Side-chain swaps in a nanobody against a MerR family regulator

The target, a MerR family transcriptional regulator from Paracoccaceae: MTLLTRTQLCEALRVETTRIDVWISAGWIRPVVAEGDPGPRFSPADTARAAFLLSLERDMALDAETVETMLSLVDQIHGLRHELRRLGQAIEAQPEHVRREIAARVSGRPGG

The starting nanobody: EVQLVESGGGLVQAGGSLRLSCVASGIIIENQVMAWYRQPPGNERDWVATIVNRTIVYADSVKGRFTVSRDNAKNTLYLQMNSLEPEDTATYYCWDYLGDIWGQGTLVTVSS

This is the structural model for those sequences.
Amino acid sequence: MTLLTRTQLCEALRVETTRIDVWISAGWIRPVVAEGDPGPRFSPADTARAAFLLSLERDMALDAETVETMLSLVDQIHGLRHELRRLGQAIEAQPEHVRREIAARVSGRPGG
Amino acid sequence: EVQLVESGGGLVQAGGSLRLSCVASGIIIENQVMAWYRQPPGNERDWVATIVNRTIVYADSVKGRFTVSRDNAKNTLYLQMNSLEPEDTATYYCWDYLGDIWGQGTLVTVSS
């Protein structure tokens, strides 16, 4: 994945660098800091998160406490999906008969 | 389950236009943070654009040529690509930020 510089992100979002720096300072975005690199680098996930933050602050005019709560919920969802993906990968590594037995038990549960 | 299916790729002459579609199932894309990425042959996957509500941000390389839109009734995200250049040749992916779900991709080839 190609990483963006701070300047590239600011240009894409059409915001001042101070807004990005405030987000970093608040821990709302955690870019990669590479050895020998003059500044932070933003992953695809960081770029999407920045666009989300801009929508929350500018378009919805939410205060910092509410934004922080929203980011906490997003982080919890990402964490849970990561764990489900790891479990799914482990299941996919099993023989077909094992996968079918697991699938049968999952689909046989009420509500899911 | 959540699925994203891209379509509309193909062969197009330089200077031409193409519209890609990303049909979502298992998730309502209205108000979701969605993005387009592309992977040129033999290269890393690059960010193209992100949309959330009224906020749409584009990579500098596609600004003015590409337009993202969303049809909520069809639960479909679009990428309108105009003034295509050979450098736009890539597999294009849509991505859902909250779910961390990728589509399978659709190949766009721009010939000179």

Both chains are numbered sequentially, not by an antibody scheme. All structures and changes in binding here are predicted, not measured.

The site is mostly helical. The binder's CDR1 and CDR2 meet target A48, A51 and F52, with CDR2 extending to the polar S55 and D59. CDR3 runs from target A48 across V74, I77 and H78 toward R81 and R85, while the framework lies against the target's N-terminus, A12 and P44. Every swap is in the binder, and each round builds on the best design so far.

The first round is V33I/G99D, which the model predicts will enhance recognition of the target. In CDR1, I33 rests on target A48 and F52 as valine did, with one more carbon to fill the space. In CDR3, G99 only grazed target R81 and R85, whereas D99 lies against R81 and forms a salt bridge with it. Either swap could outweigh the hydrogen bonds lost at binder Y37 and N53, and both are carried forward.

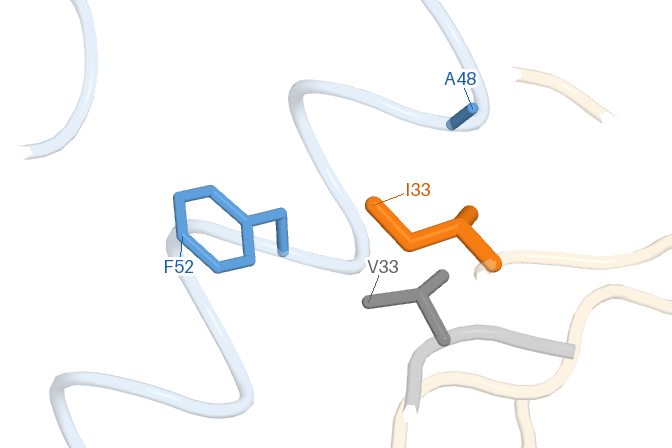
V33I beside target A48 and F52, with the old side chain gray, the new one orange and target residues blue. The close-ups each come from a single predicted structure, whose polar contacts are dashed; the text follows the consensus of the predictions, so the two can differ.

Next comes Y97K/I101Y, and the predicted call is greatly reduced binding. The model cannot place this variant reliably. In CDR3, Y97 covered target A45 and A48, while I101 had no steady contact. Putting a flexible, charged lysine on that nonpolar surface is the likelier cause, though the swaps are not tested apart. Both are dropped.

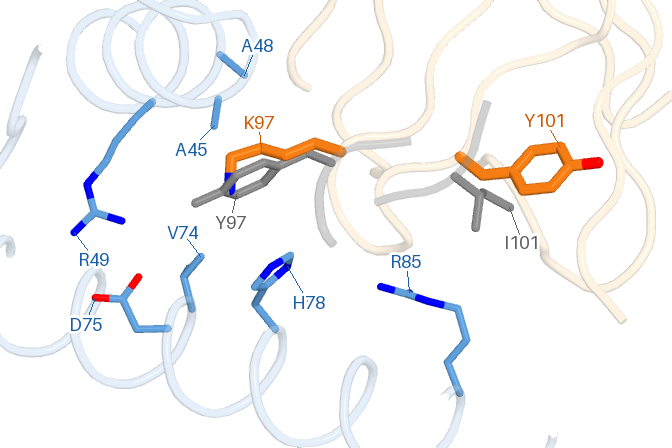
Y97K/I101Y near target A45, A48, R49 and H78.

T55I/Y58T, in CDR2, is a predicted loss for binding. T55 lay against target S55; isoleucine also reaches L54 and D59 but has no hydroxyl to offer these partly polar surroundings. Position 58 skims target A12 before and after. Nearby, binder T50 loses target A51 and V52 loses S55, so the added contacts may come at the neighbors' expense. Neither swap stays.

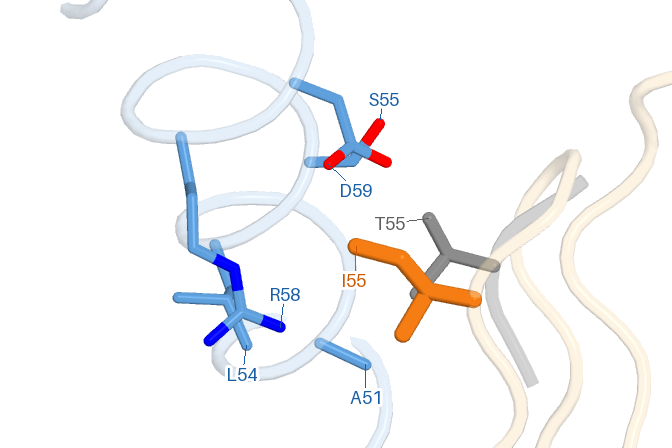
T55I among target L54, S55 and D59.

With V52Q/N53L, modelled binding suffers badly, and no dependable complex emerges. In CDR2, V52 sat against target A51, F52 and S55, while N53 scarcely reached S55. A long, polar glutamine plausibly fits poorly where a compact valine met a largely hydrophobic patch. The pair is discarded.

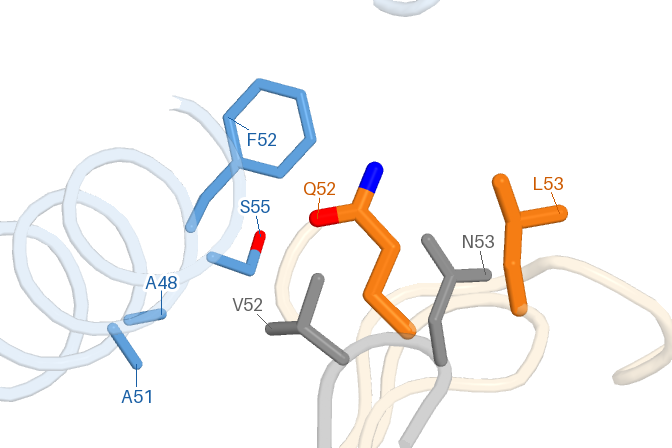
V52Q/N53L facing target A51, F52 and S55.

Against the best design so far, V57N/L98W is expected to lose heavily on binding. Its placement is too uncertain to show new contacts. Both old residues made hydrophobic pairings, V57 in CDR2 with target L13 and L98 in CDR3 with target I77. Asparagine makes one polar and tryptophan may crowd the other, and neither is retained.

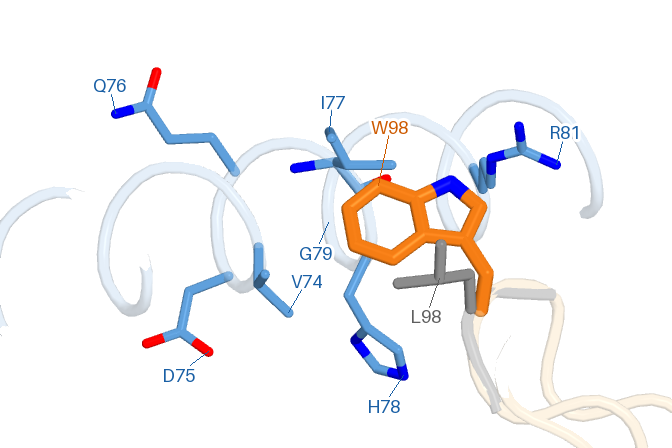
L98W near target V74, I77, H78 and R81, with the variant laid onto the earlier design's pose.

The predicted effect of N53L/Y58D is improved target engagement. L53 brushes target S55, as asparagine did, and now M60 too; D58, like tyrosine, hardly meets A12. Elsewhere, binder T55 gains a hydrogen bond to target S55, while K63 loses one to the backbone of target E11. These small shifts do not clearly explain the gain, but leucine's acceptance here points to V52Q as the earlier problem. Both swaps are kept.

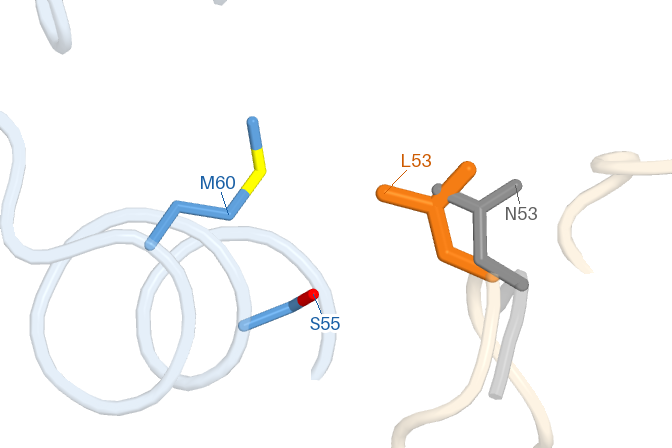
N53L beside target S55 and M60.

According to the model, T55N/D99E probably impairs recognition. T55 hydrogen-bonded to target S55 and D59, and asparagine holds only D59. D99 by now formed salt bridges with both target R81 and R85, and the longer glutamate keeps only the one to R81. Each swap preserves polarity or charge yet loses a partner, suggesting that geometry matters too. T55 and D99 remain.

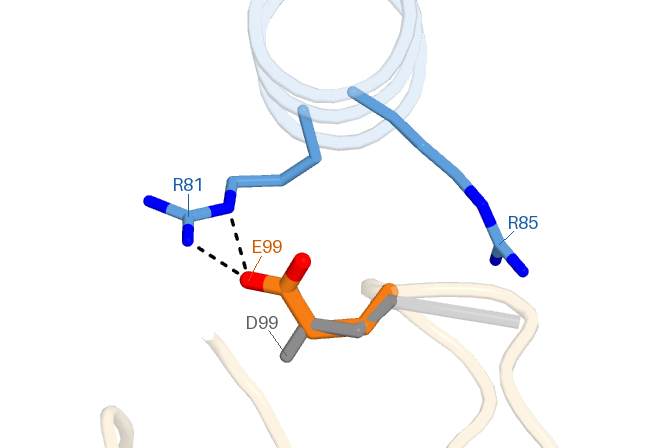
D99E with target R81 and R85.

For I33V/D58N, the prediction is sharply reduced binding. Valine still meets target A48 but now misses F52, and N58 stays at the fringe of A12. Binder T55 also loses its packing and hydrogen bond with target S55. The result fits a benefit from isoleucine's reach, although removing the charge at 58 may contribute. The pair is set aside.

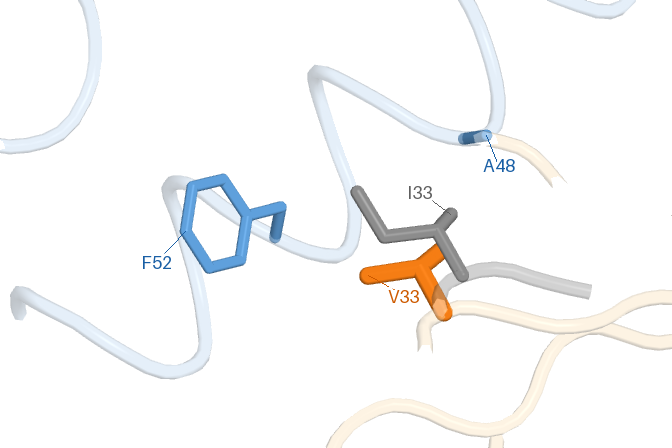
I33V against target A48 and F52.

T55H/Y97W comes out as a large loss for predicted binding. Histidine leans on target D59 but makes neither of threonine's hydrogen bonds. Tryptophan keeps tyrosine's contacts with target A45 and A48 and adds R49, F52 and V74, while binder I33 loses A48. The larger ring may displace its neighbor, so touching more of the target need not mean fitting better. Both swaps are rejected.

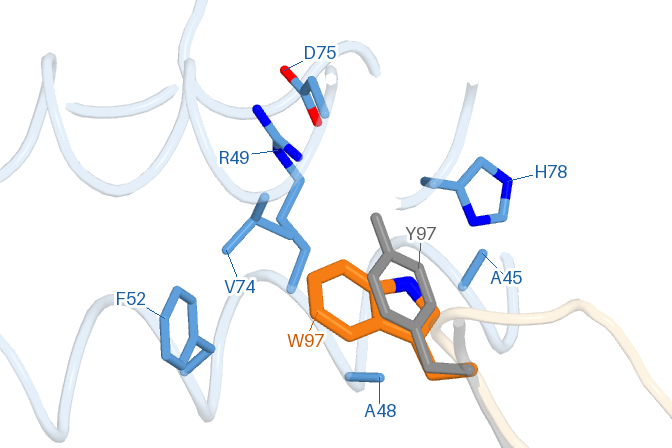
Y97W among target A45, A48, R49, F52 and V74.

In the case of T55S/D99N, computed binding suffers. Serine keeps the hydrogen bond to target D59 but loses both bonding and packing with S55, perhaps because threonine's methyl group helps position the hydroxyl. Neutral N99 hydrogen-bonds to target R81 but cannot replace aspartate's salt bridges to R81 and R85. Neither swap is carried forward.

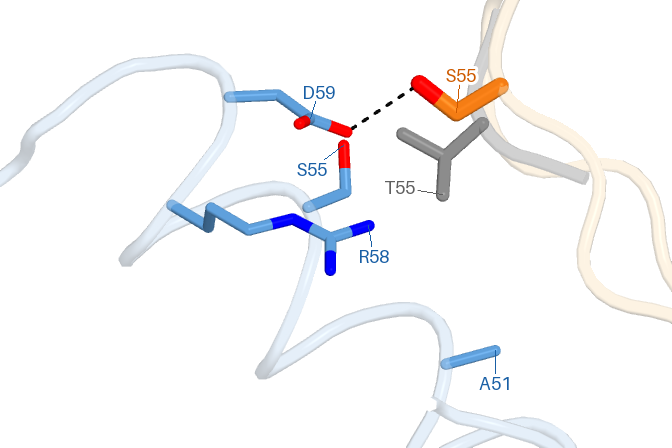
T55S near target S55 and D59.

Y97G/L98P likely loses by a wide margin on predicted binding, and the model finds no convincing arrangement. Glycine removes the ring that covered target A45 and A48, and proline replaces the leucine that met I77 and H78. Both also alter backbone flexibility, which could reshape CDR3. The design stays as it was.

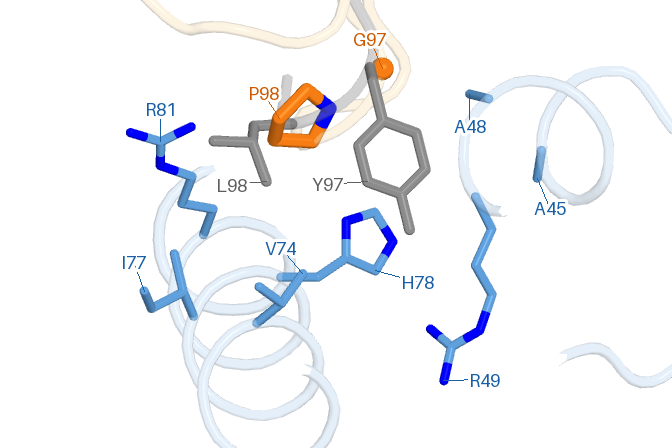
Y97G/L98P near target A45, A48, I77 and H78.

With V52I/D99E, modelled engagement falls far below that of the best design so far. Isoleucine keeps target F52 but loses A51, and glutamate again bridges to just one arginine, this time R85. Binder I33 loses target A48, and Y37 and E44 lose contacts with target M1, while new contacts form at target L13 and R14. This suggests that the whole nanobody shifts, possibly to accommodate the extra carbon at 52. Both swaps are dropped.

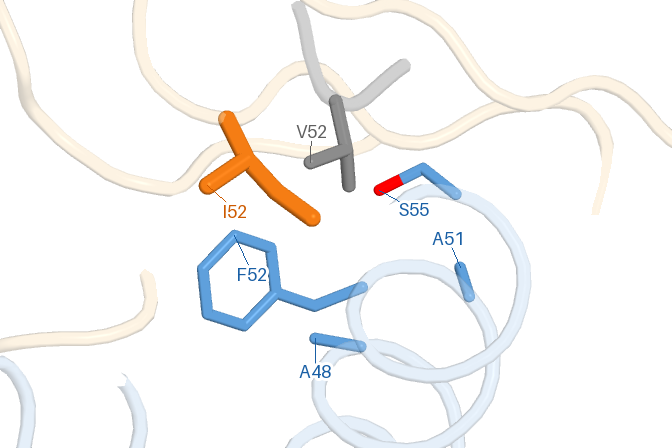
V52I beside target A48, A51 and F52.

The model indicates that L98F/D99N severely impairs recognition. Phenylalanine keeps target I77, trades H78 for V74 and gains a backbone hydrogen bond to R81. N99 again offers a hydrogen bond to R81 in place of the salt bridges. The drop exceeds that in the other round with D99N, hinting that the aromatic ring carries its own cost. Neither swap stays.

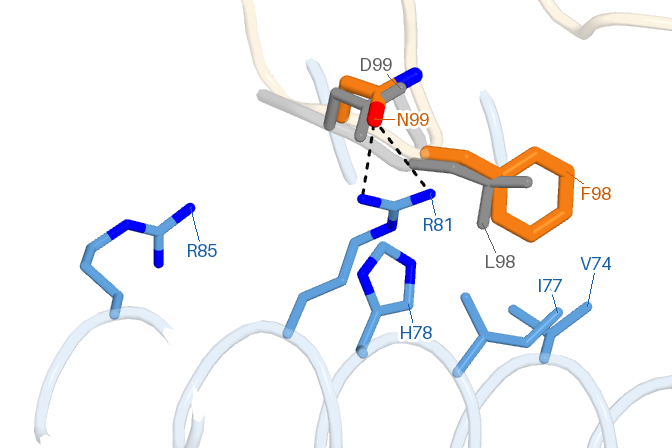
L98F/D99N among target V74, I77, H78, R81 and R85.

For E30G/Q32S, in CDR1, the predicted call is enhanced binding. Position 30 has no steady target contact before or after, and serine gives up glutamine's glancing contact with target R81. The contacts do not explain this gain; smaller residues might let the loop settle more easily. Both swaps are carried forward.

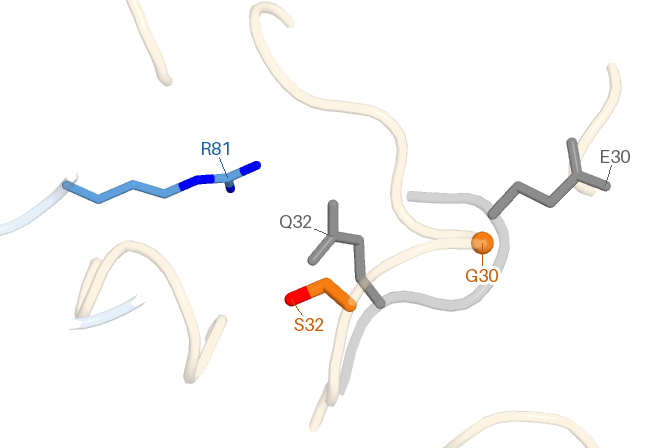
E30G/Q32S, with target R81 drawn.

W95Q/Y97N amounts to a major loss for expected binding, with no trustworthy model of the complex. In CDR3, W95 rested on target P44 and A48, and Y97 on A45, A48 and H78. Two smaller amides probably cannot cover this largely nonpolar surface as the rings did. The pair is discarded.

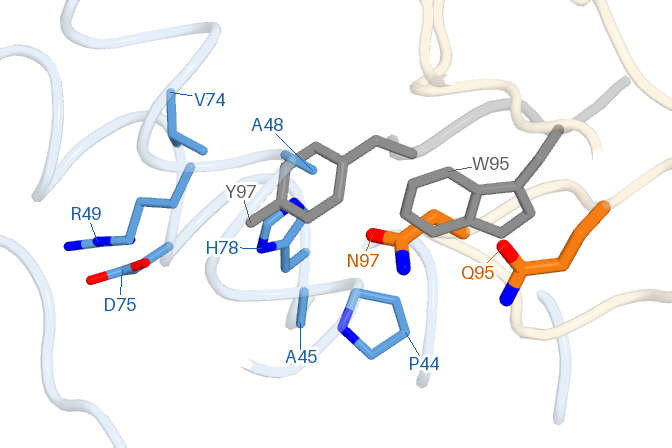
W95Q/Y97N near target P44, A45, A48 and H78.

With V52L/Y97F, predicted binding suffers severely, and the binder again cannot be placed with confidence. Leucine changes the length and branching of the side chain on target A51 and F52. Phenylalanine removes the hydroxyl from the ring on A45, A48 and H78. Both swaps look conservative, but either could upset a close fit, and neither is kept.

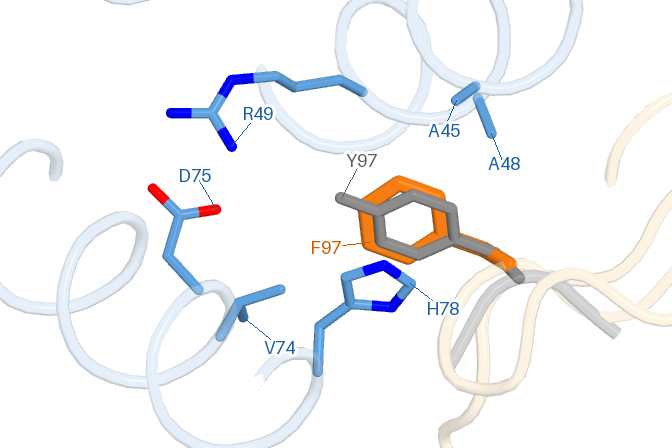
Y97F near target A45, A48, R49 and H78.

The best design overall carries E30G/Q32S/V33I/N53L/Y58D/G99D. It is predicted to bind far better than the starting nanobody, and its interface is modelled with confidence.

The final sequence: EVQLVESGGGLVQAGGSLRLSCVASGIIIGNSIMAWYRQPPGNERDWVATIVLRTIVDADSVKGRFTVSRDNAKNTLYLQMNSLEPEDTATYYCWDYLDDIWGQGTLVTVSS

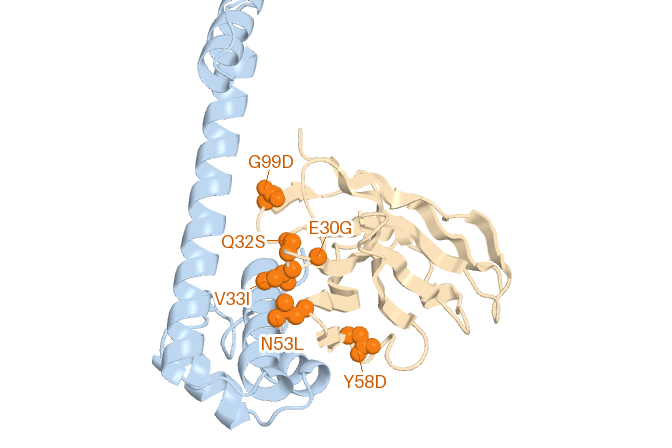
The final complex, with the target pale blue, the binder pale orange and side chains that differ from the start as orange spheres.

Because the swaps came in pairs, preferences at single positions are inferences. At the center of the site, the predictions favor closely fitted hydrophobic residues: binder I33 on target A48 and F52, V52 on A51 and F52, and the rings of W95 and Y97 over P44, A45 and A48. On the flanks, they favor aliphatic V57 against target L13 and L98 against I77. The binder's framework residues Y37, E44 to W47 and W102 hold the target's N-terminus and nearby surface, but were never varied.

At the polar edges, the predictions favor a threonine at binder 55, hydrogen-bonding to target S55 and D59, and a short acidic side chain at 99, which pairs with target R81 while D100 pairs with R85. G30, S32, L53 and D58 accompany predicted gains despite little direct contact. The swaps to avoid are those that enlarge V52 or L98, replace Y97 or T55, lengthen or neutralize D99, or put polar side chains on the hydrophobic center. On this target, the predictions reward side chains of the right size and shape as well as the right chemistry.